Client: The target is a PepSY domain-containing protein from Limosilactobacillus.

Target sequence: MVSVLGLAGLAGYSAGYLLADRGLSSEQVLRHVINTFEANGEIIGTWIHKHPEKYPYQDSILRVYHGGFRQQVGYEILSYEFFVDRRTGTVVELQLTDSTEAK

Starting minibinder: SRERRERAERLARALVRAMLYILERNRTPRARRAGREMYRRLERILRAGSPEAERQIARAFTFFLFEALMPFDVPA

The predicted pose of the binder on its target:
């Protein structure tokens, strides 16, 4: 099933991300995202595209990593997709794509 | 539309349960304020009954996550 909500998430800056001078690899981005969210519950699945994508943002084009994760938060399994600016590590979009009950 | 309303209500309940779980693990005043704001937003969304309710509910939860997880931990 495609995302129940398919929403463009909040474009925003998380103060928990570290900015790098040289841009981040996909592995670094995934690690930063997981570190940000793992306190909320067990991360049970992750993916990230190896290569950055073009992402229109305001009046420019960003290079972002597109990825996702699933997480158990209490009795809920939440699925997210994220878009993270390669240069700054800023989460520019986060979408809740699915919500189901844990079994 | 009845079906749409029921889906929105189910999502809201699920996300409230997730919010409460998070708040038990993040007991700061900032996280608590974020939880109250999320709950108020969910009430308004469900009362309005918009076709976009599910999207708005997800957006409200995403805001709650950022507010609750903000590492704006200023030492006393």
């Amino acid at each position: 099933m495609v995302s129940v909500l398919g929403l463009a998430g909040l474009a925003g800056y998380s103060a928990g991300y570290l900015l790098a001078d040289r841009g981040l690899s996909s592995e670094q981005v995934l690690r930063h995202v997981i570190n940000t969210f793992e306190a909320n519950g067990e991360i049970i699945g992750t993916w990230i595209h190896k290569h950055p994508e073009k992402y229109p943002y305001q009046d420019s084009i960003l290079r972002v990593y597109h990825g996702g994760f699933r997480q158990q938060v209490g009795y809920e399994i939440l699925s997210y997709e994220f878009f993270v600016d390669r240069r700054t590590g800023t989460v520019v979009e986060l979408q809740l794509t699915d919500s189901t009950e844990a079994k | 539309s009845r079906e749409r309303r029921e889906r929105a209500e189910r999502l809201a309940r699920a996300l409230v349960r997730a919010m409460l779980y998070i708040l038990e693990r993040n007991r700061t005043p900032r996280a608590r304020r974020a939880g109250r704001e999320m709950y108020r937003r969910l009430e308004r969304i469900l009362r309005a009954g918009s076709p976009e309710a599910e999207r708005q509910i997800a957006r409200a939860f995403t805001f709650f996550l950022f507010e609750a997880l903000m590492p704006f931990d200023v030492p006393a």

Consultant: Every structure here, and every gain, loss or tie in binding, is a computational estimate rather than a measurement.

Client: Does mutating the binder's proline 71 to glycine make it bind less or more tightly?

Consultant: Less tightly, by prediction. Pro71 sits in a loop with no steady target contact, and the mutant has no reliable pose. Glycine may loosen a backbone that proline holds stiff. The starting design remains our reference, the best so far.

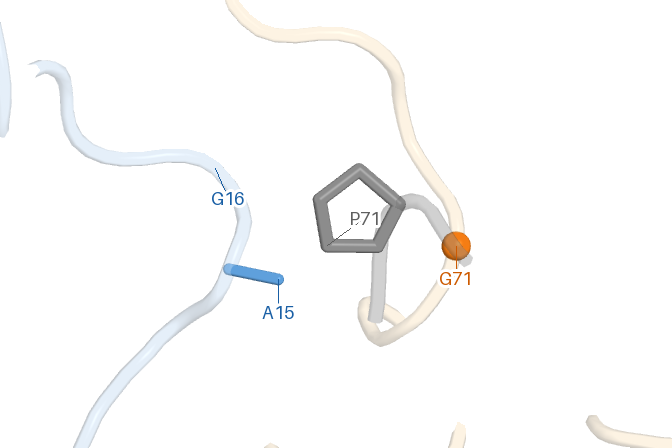
Proline 71 to glycine, with the old side chain gray, the new residue orange, and target Ala15 and Gly16 blue. Each close-up shows one of several predicted models, with close polar atoms joined by dashes; the text goes by what most predictions agree on, which may be fewer bonds.

Client: Would I regret ordering arginine 17 to histidine?

Consultant: Probably; predicted binding gets worse. Arg17, in the binder's first helix, forms a salt bridge with target Glu76. Histidine is shorter and mostly uncharged, so it likely loses that pairing, though its placement is uncertain.

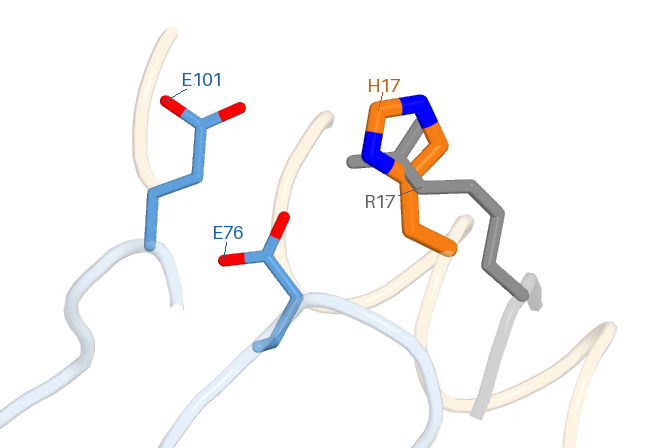
Arginine 17 to histidine, with target Glu76 and Glu101.

Client: I only have budget for improvements. Does arginine 55 to glutamine with phenylalanine 63 to glutamate qualify?

Consultant: It doesn't; computed binding goes down. Neither original residue, both in the binder's third helix, steadily touches the target, and the mutant cannot be placed reliably. The contacts don't explain this loss.

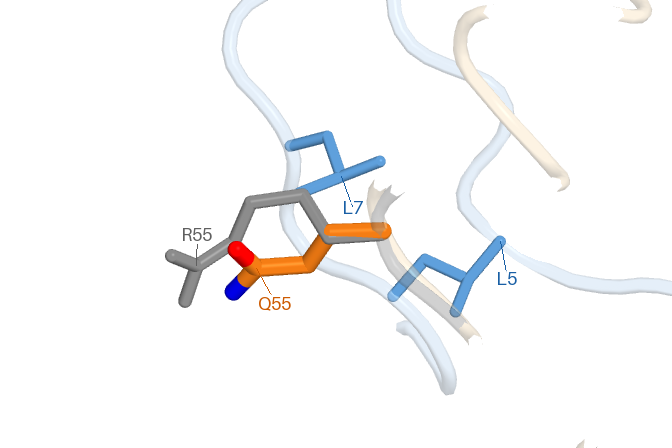
Arginine 55 to glutamine, with target Leu5 and Leu7.

Client: Is phenylalanine 66 to leucine with proline 71 to glycine bad news for binding?

Consultant: Yes, the prediction is worse. Phe66, in the third helix, rests against target Val91 and Leu94; where the mutant sits is unclear. Gly71 is unfavorable alone, so Leu66 need not be at fault.

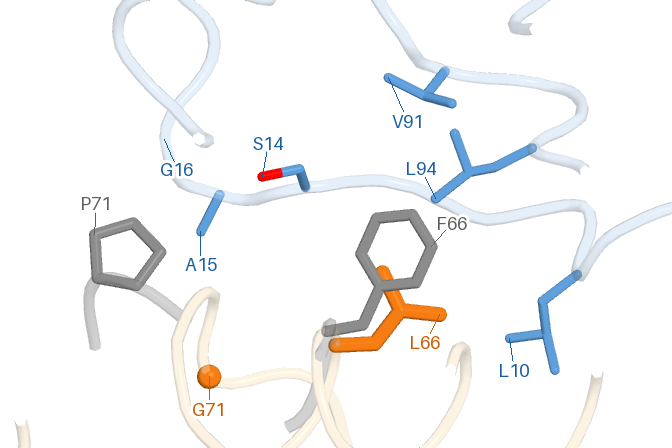
Phenylalanine 66 to leucine and proline 71 to glycine, with target Ala15, Gly16, Val91 and Leu94.

Client: Does proline 71 to threonine leave binding intact?

Consultant: No, it is predicted to impair binding, and no dependable pose emerges. A second unfavorable replacement suggests that proline's ring helps shape the loop.

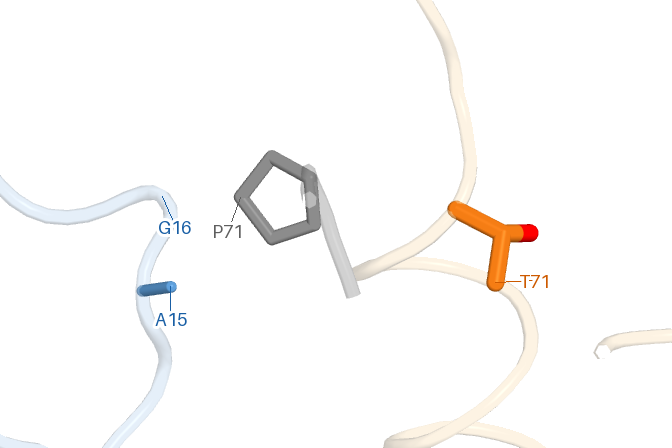
Proline 71 to threonine, with target Ala15 and Gly16.

Client: Does the methionine 70 to glutamate mutant bind less or more tightly than the reference?

Consultant: About equally, as modelled, so the reference stays. The binder's loop residue Met70 has no steady target partner here, perhaps leaving little to lose, though the mutant's pose is uncertain.

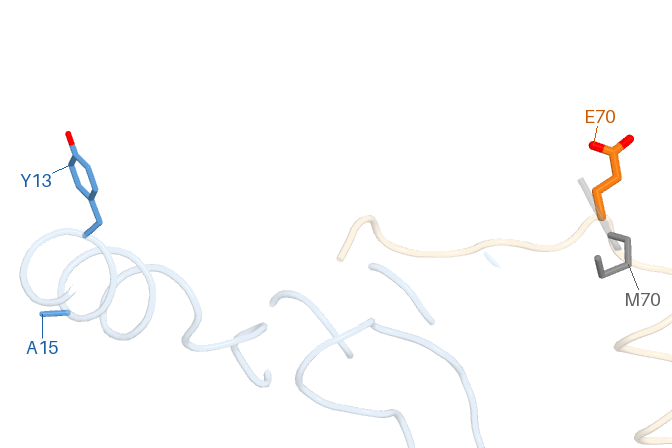
Methionine 70 to glutamate, with target Tyr13 and Ala15.

Client: Is phenylalanine 63 to arginine something I'd regret ordering?

Consultant: No, it improves predicted binding and becomes the reference. Phe63 has no steady contact, and Arg63 only grazes target Val2. The binder shifts, and its Ala14 loses contact with target Glu76. Arginine may suit an exposed position better, but the contacts don't explain the gain, and the earlier mutant containing Glu63 cautions against assuming any charge will do.

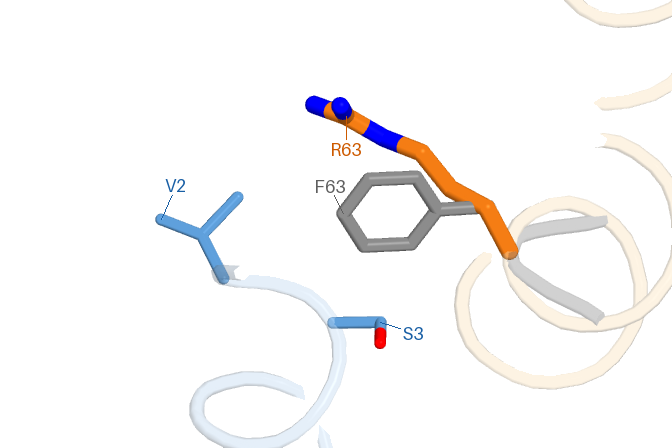
Phenylalanine 63 to arginine, with target Val2 and Ser3.

Client: On this new reference, does proline 71 to glycine earn a place in my budget?

Consultant: It doesn't; expected binding goes down. Pro71 now brushes target Ala8, while the mutant has no trustworthy pose. Added loop flexibility is again a plausible cause.

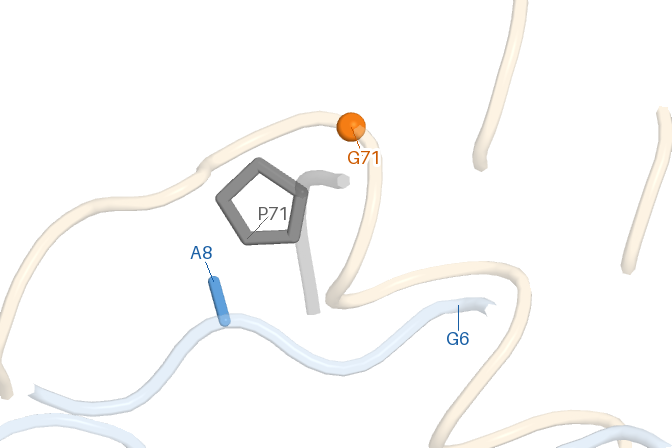
Proline 71 to glycine, with target Gly6 and Ala8.

Client: Is tyrosine 21 to proline with arginine 25 to lysine bad news?

Consultant: Yes, predicted binding is far worse. In the first helix, Tyr21 lies against target Val73 and Gly74, and Arg25 against target Asn40. The mutant cannot be placed confidently. Proline removes the aromatic ring and tends to break helices, but its effect isn't separated from that of Lys25.

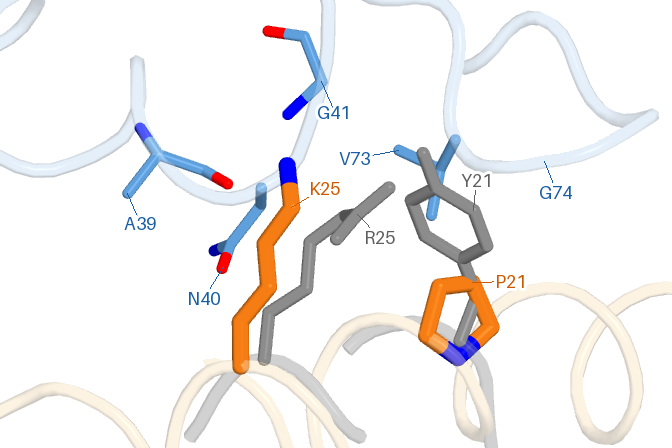
Tyrosine 21 to proline and arginine 25 to lysine, with target Asn40, Val73 and Gly74.

Client: Does phenylalanine 66 to leucine with phenylalanine 72 to isoleucine leave binding intact?

Consultant: Yes, and it greatly improves the prediction, so both join Arg63 in the reference. Phe66 touches target Val4, Val91, Glu93 and Leu94; in a shifted pose, Leu66 keeps Val91 and Leu94. In the binder's loop, Phe72 touches target Leu7, whereas Ile72 has no steady partner. Smaller hydrophobic side chains may let the binder settle better, but neither mutation can take the credit alone.

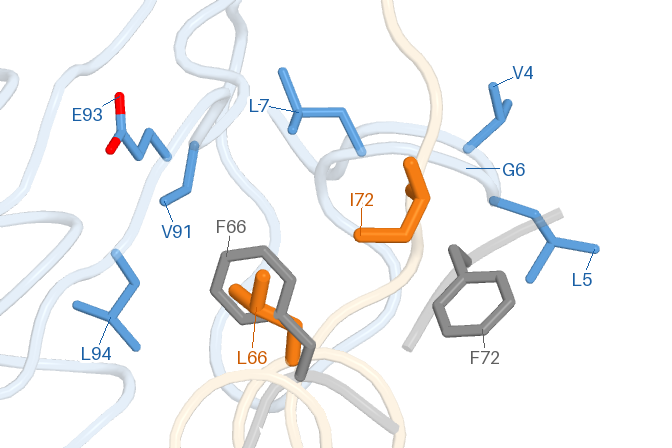
Phenylalanine 66 to leucine and phenylalanine 72 to isoleucine, with target Val4, Leu7, Val91, Glu93 and Leu94.

Client: Is binding weaker or tighter with methionine 70 to phenylalanine?

Consultant: Far weaker, by prediction. Met70 now nestles against target Thr36, Phe37 and Val91. A rigid ring may not fit where flexible methionine does, though the mutant's pose is too uncertain to tell.

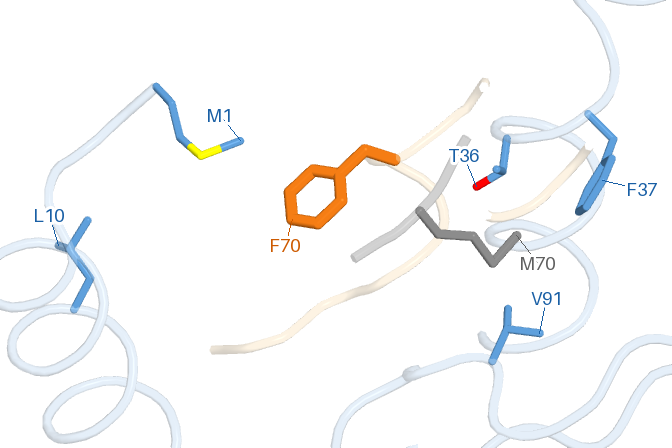
Methionine 70 to phenylalanine, with target Thr36, Phe37 and Val91.

Client: Would I regret ordering valine 16 to leucine with proline 71 to glycine?

Consultant: Probably; computed binding gets much worse. Neither the first-helix position nor the loop position steadily touches the target, before or after. Yet the binder moves: its Asn26 loses a hydrogen bond to target Asn40, its Phe61 leaves target Tyr80, and its Thr62 leaves target Gln95. Gly71 is suspect given its history, but Leu16 may contribute.

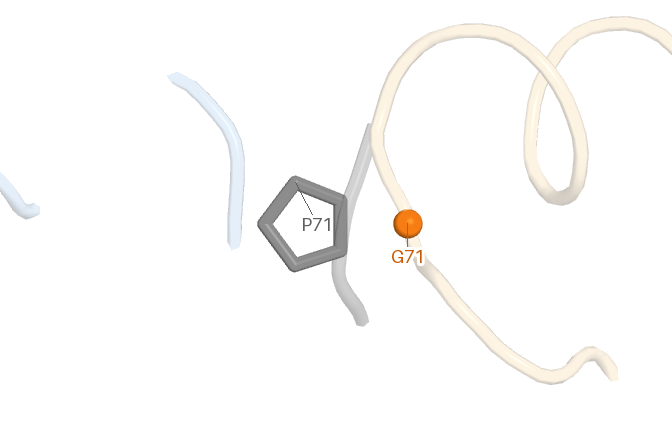
Proline 71 to glycine, with no target residue near enough to draw.

Client: Does tyrosine 21 to serine with methionine 70 to isoleucine qualify for my budget?

Consultant: It doesn't; predicted binding falls steeply, with no reliable pose. Serine is probably too small to cover target Val73 and Gly74 as Tyr21 does, and branched isoleucine may fit poorly in methionine's place by target Phe37. Either could be responsible.

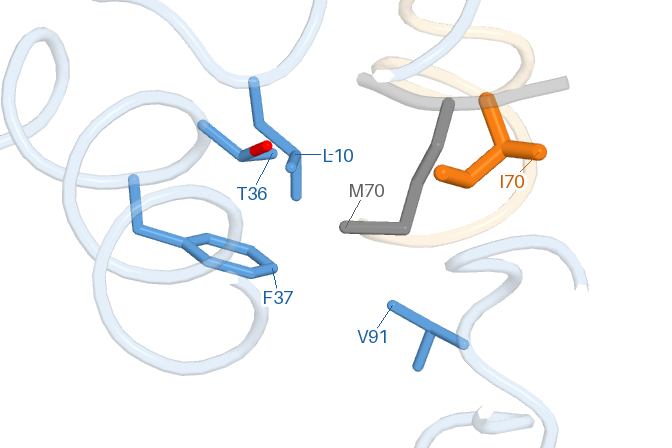
Methionine 70 to isoleucine, with target Thr36, Phe37 and Val91.

Client: Is asparagine 26 to serine with proline 71 to tryptophan bad news?

Consultant: Yes, very bad news for modelled binding. The binder's loop residue Asn26 hydrogen-bonds to target Asn40, which serine may not reach, and Trp71 gives up proline's rigidity. The mutant's placement is doubtful, and the two effects can't be separated.

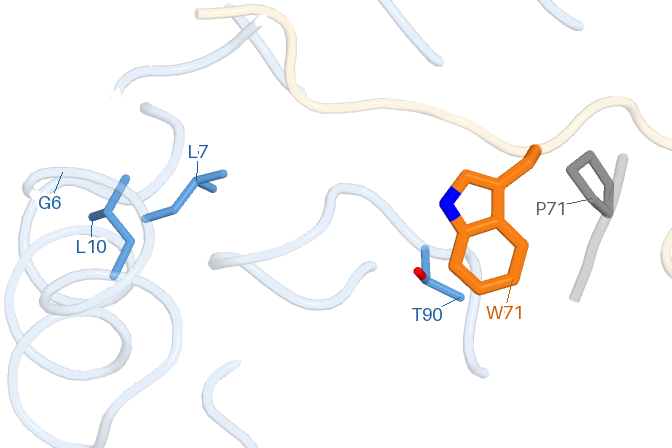
Proline 71 to tryptophan, with target Gly6, Leu7, Leu10 and Thr90.

Client: Does tyrosine 21 to glutamine leave binding intact?

Consultant: No, it severely impairs predicted binding. Gln21 still touches target Val73 and Gly74, and in the shifted pose binder Arg25 even gains a hydrogen bond to the backbone of target Ala39. I infer that this patch prefers a broad aromatic face to a flexible polar chain.

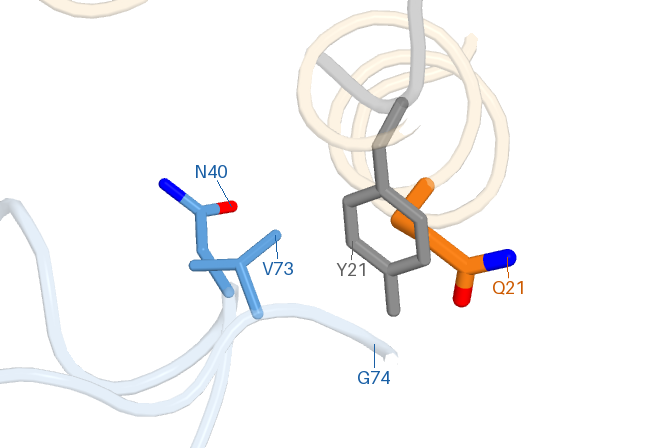
Tyrosine 21 to glutamine, with target Asn40, Val73 and Gly74.

Client: Does alanine 58 to lysine with proline 75 to tyrosine give weaker or tighter binding?

Consultant: Tighter, as computed, so both enter the reference. Lys58, in the third helix, meets target Leu96 as Ala58 does, and the pose shifts. Loop position 75 has no steady contact either way. Lysine's long hydrocarbon stem may cover that leucine better, but neither mutation is tested alone.

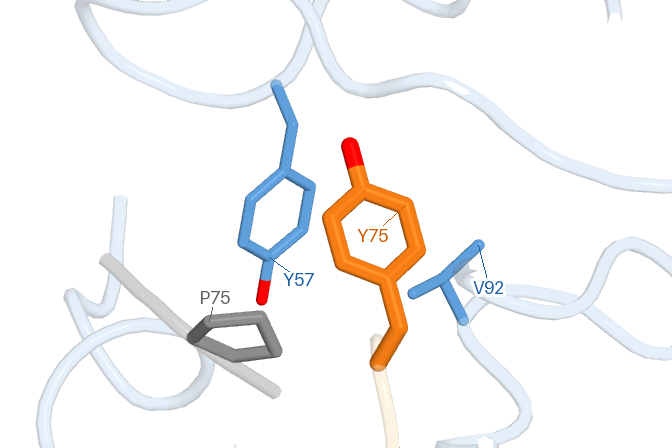
Proline 75 to tyrosine, with target Tyr57 and Val92.

Client: Would I regret ordering phenylalanine 61 to leucine with leucine 65 to valine?

Consultant: Not really; predicted binding is about unchanged, and the reference stays. In the third helix, Phe61 touches target Leu78 and Tyr80, whereas Leu61 meets target Leu96. Val65 keeps Leu65's contacts with target Phe37 and Leu94 but loses Tyr80. This hydrophobic surface seems to tolerate some repacking.

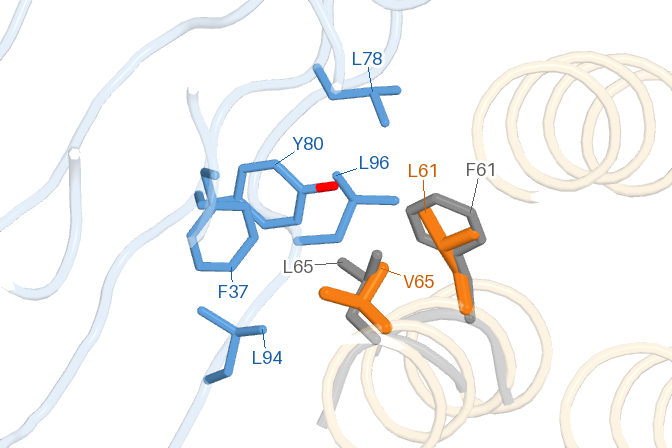
Phenylalanine 61 to leucine and leucine 65 to valine, with target Phe37, Leu78, Tyr80, Leu94 and Leu96.

Client: Which design ranks best overall?

Consultant: The one carrying Lys58, Arg63, Leu66, Ile72 and Tyr75, which is predicted to bind far better than the start and has a confidently modelled interface.

Its sequence: SRERRERAERLARALVRAMLYILERNRTPRARRAGREMYRRLERILRAGSPEAERQIKRAFTRFLLEALMPIDVYA

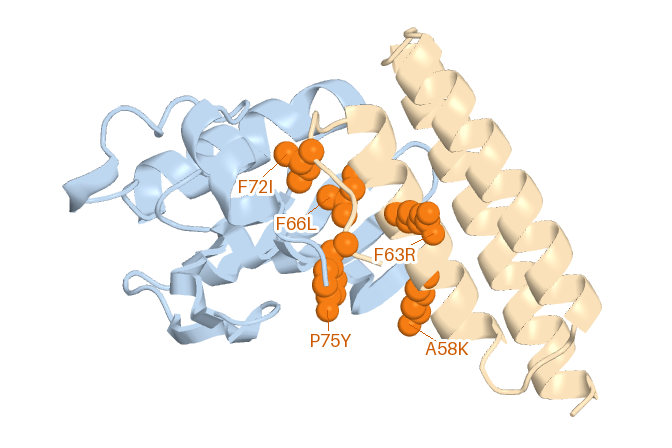
The final complex, with the target pale blue, the binder pale orange, and side chains that differ from the start as orange spheres.

Client: What does this target want from a binder?

Consultant: The predictions favor a largely hydrophobic face on the third helix. Binder Phe61, Leu65, Leu66 and Leu69 together cover target Phe37, Leu78, Tyr80, Val91 and Leu94, with smaller side chains tolerated at 61 and 65. Binder Thr62 hydrogen-bonds to the backbone of target Leu94, binder Leu15 and Lys58 meet target Leu96, and flexible Met70 extends the face to target Thr36.

On the first helix, they favor aromatic Tyr21 over target Val73 and Gly74, flanked by nonpolar Ala18 and Ile22, and positive Arg17 opposite target Glu76. Just beyond, Asn26 supplies a hydrogen bond to target Asn40. They also prefer arginine to phenylalanine at binder position 63, while Leu66 with Ile72, and Lys58 with Tyr75, are supported only as pairs.

They disfavor histidine at 17, phenylalanine at 70, losing the ring at 21, and replacing Pro71, which seems to matter even though it hardly meets the target.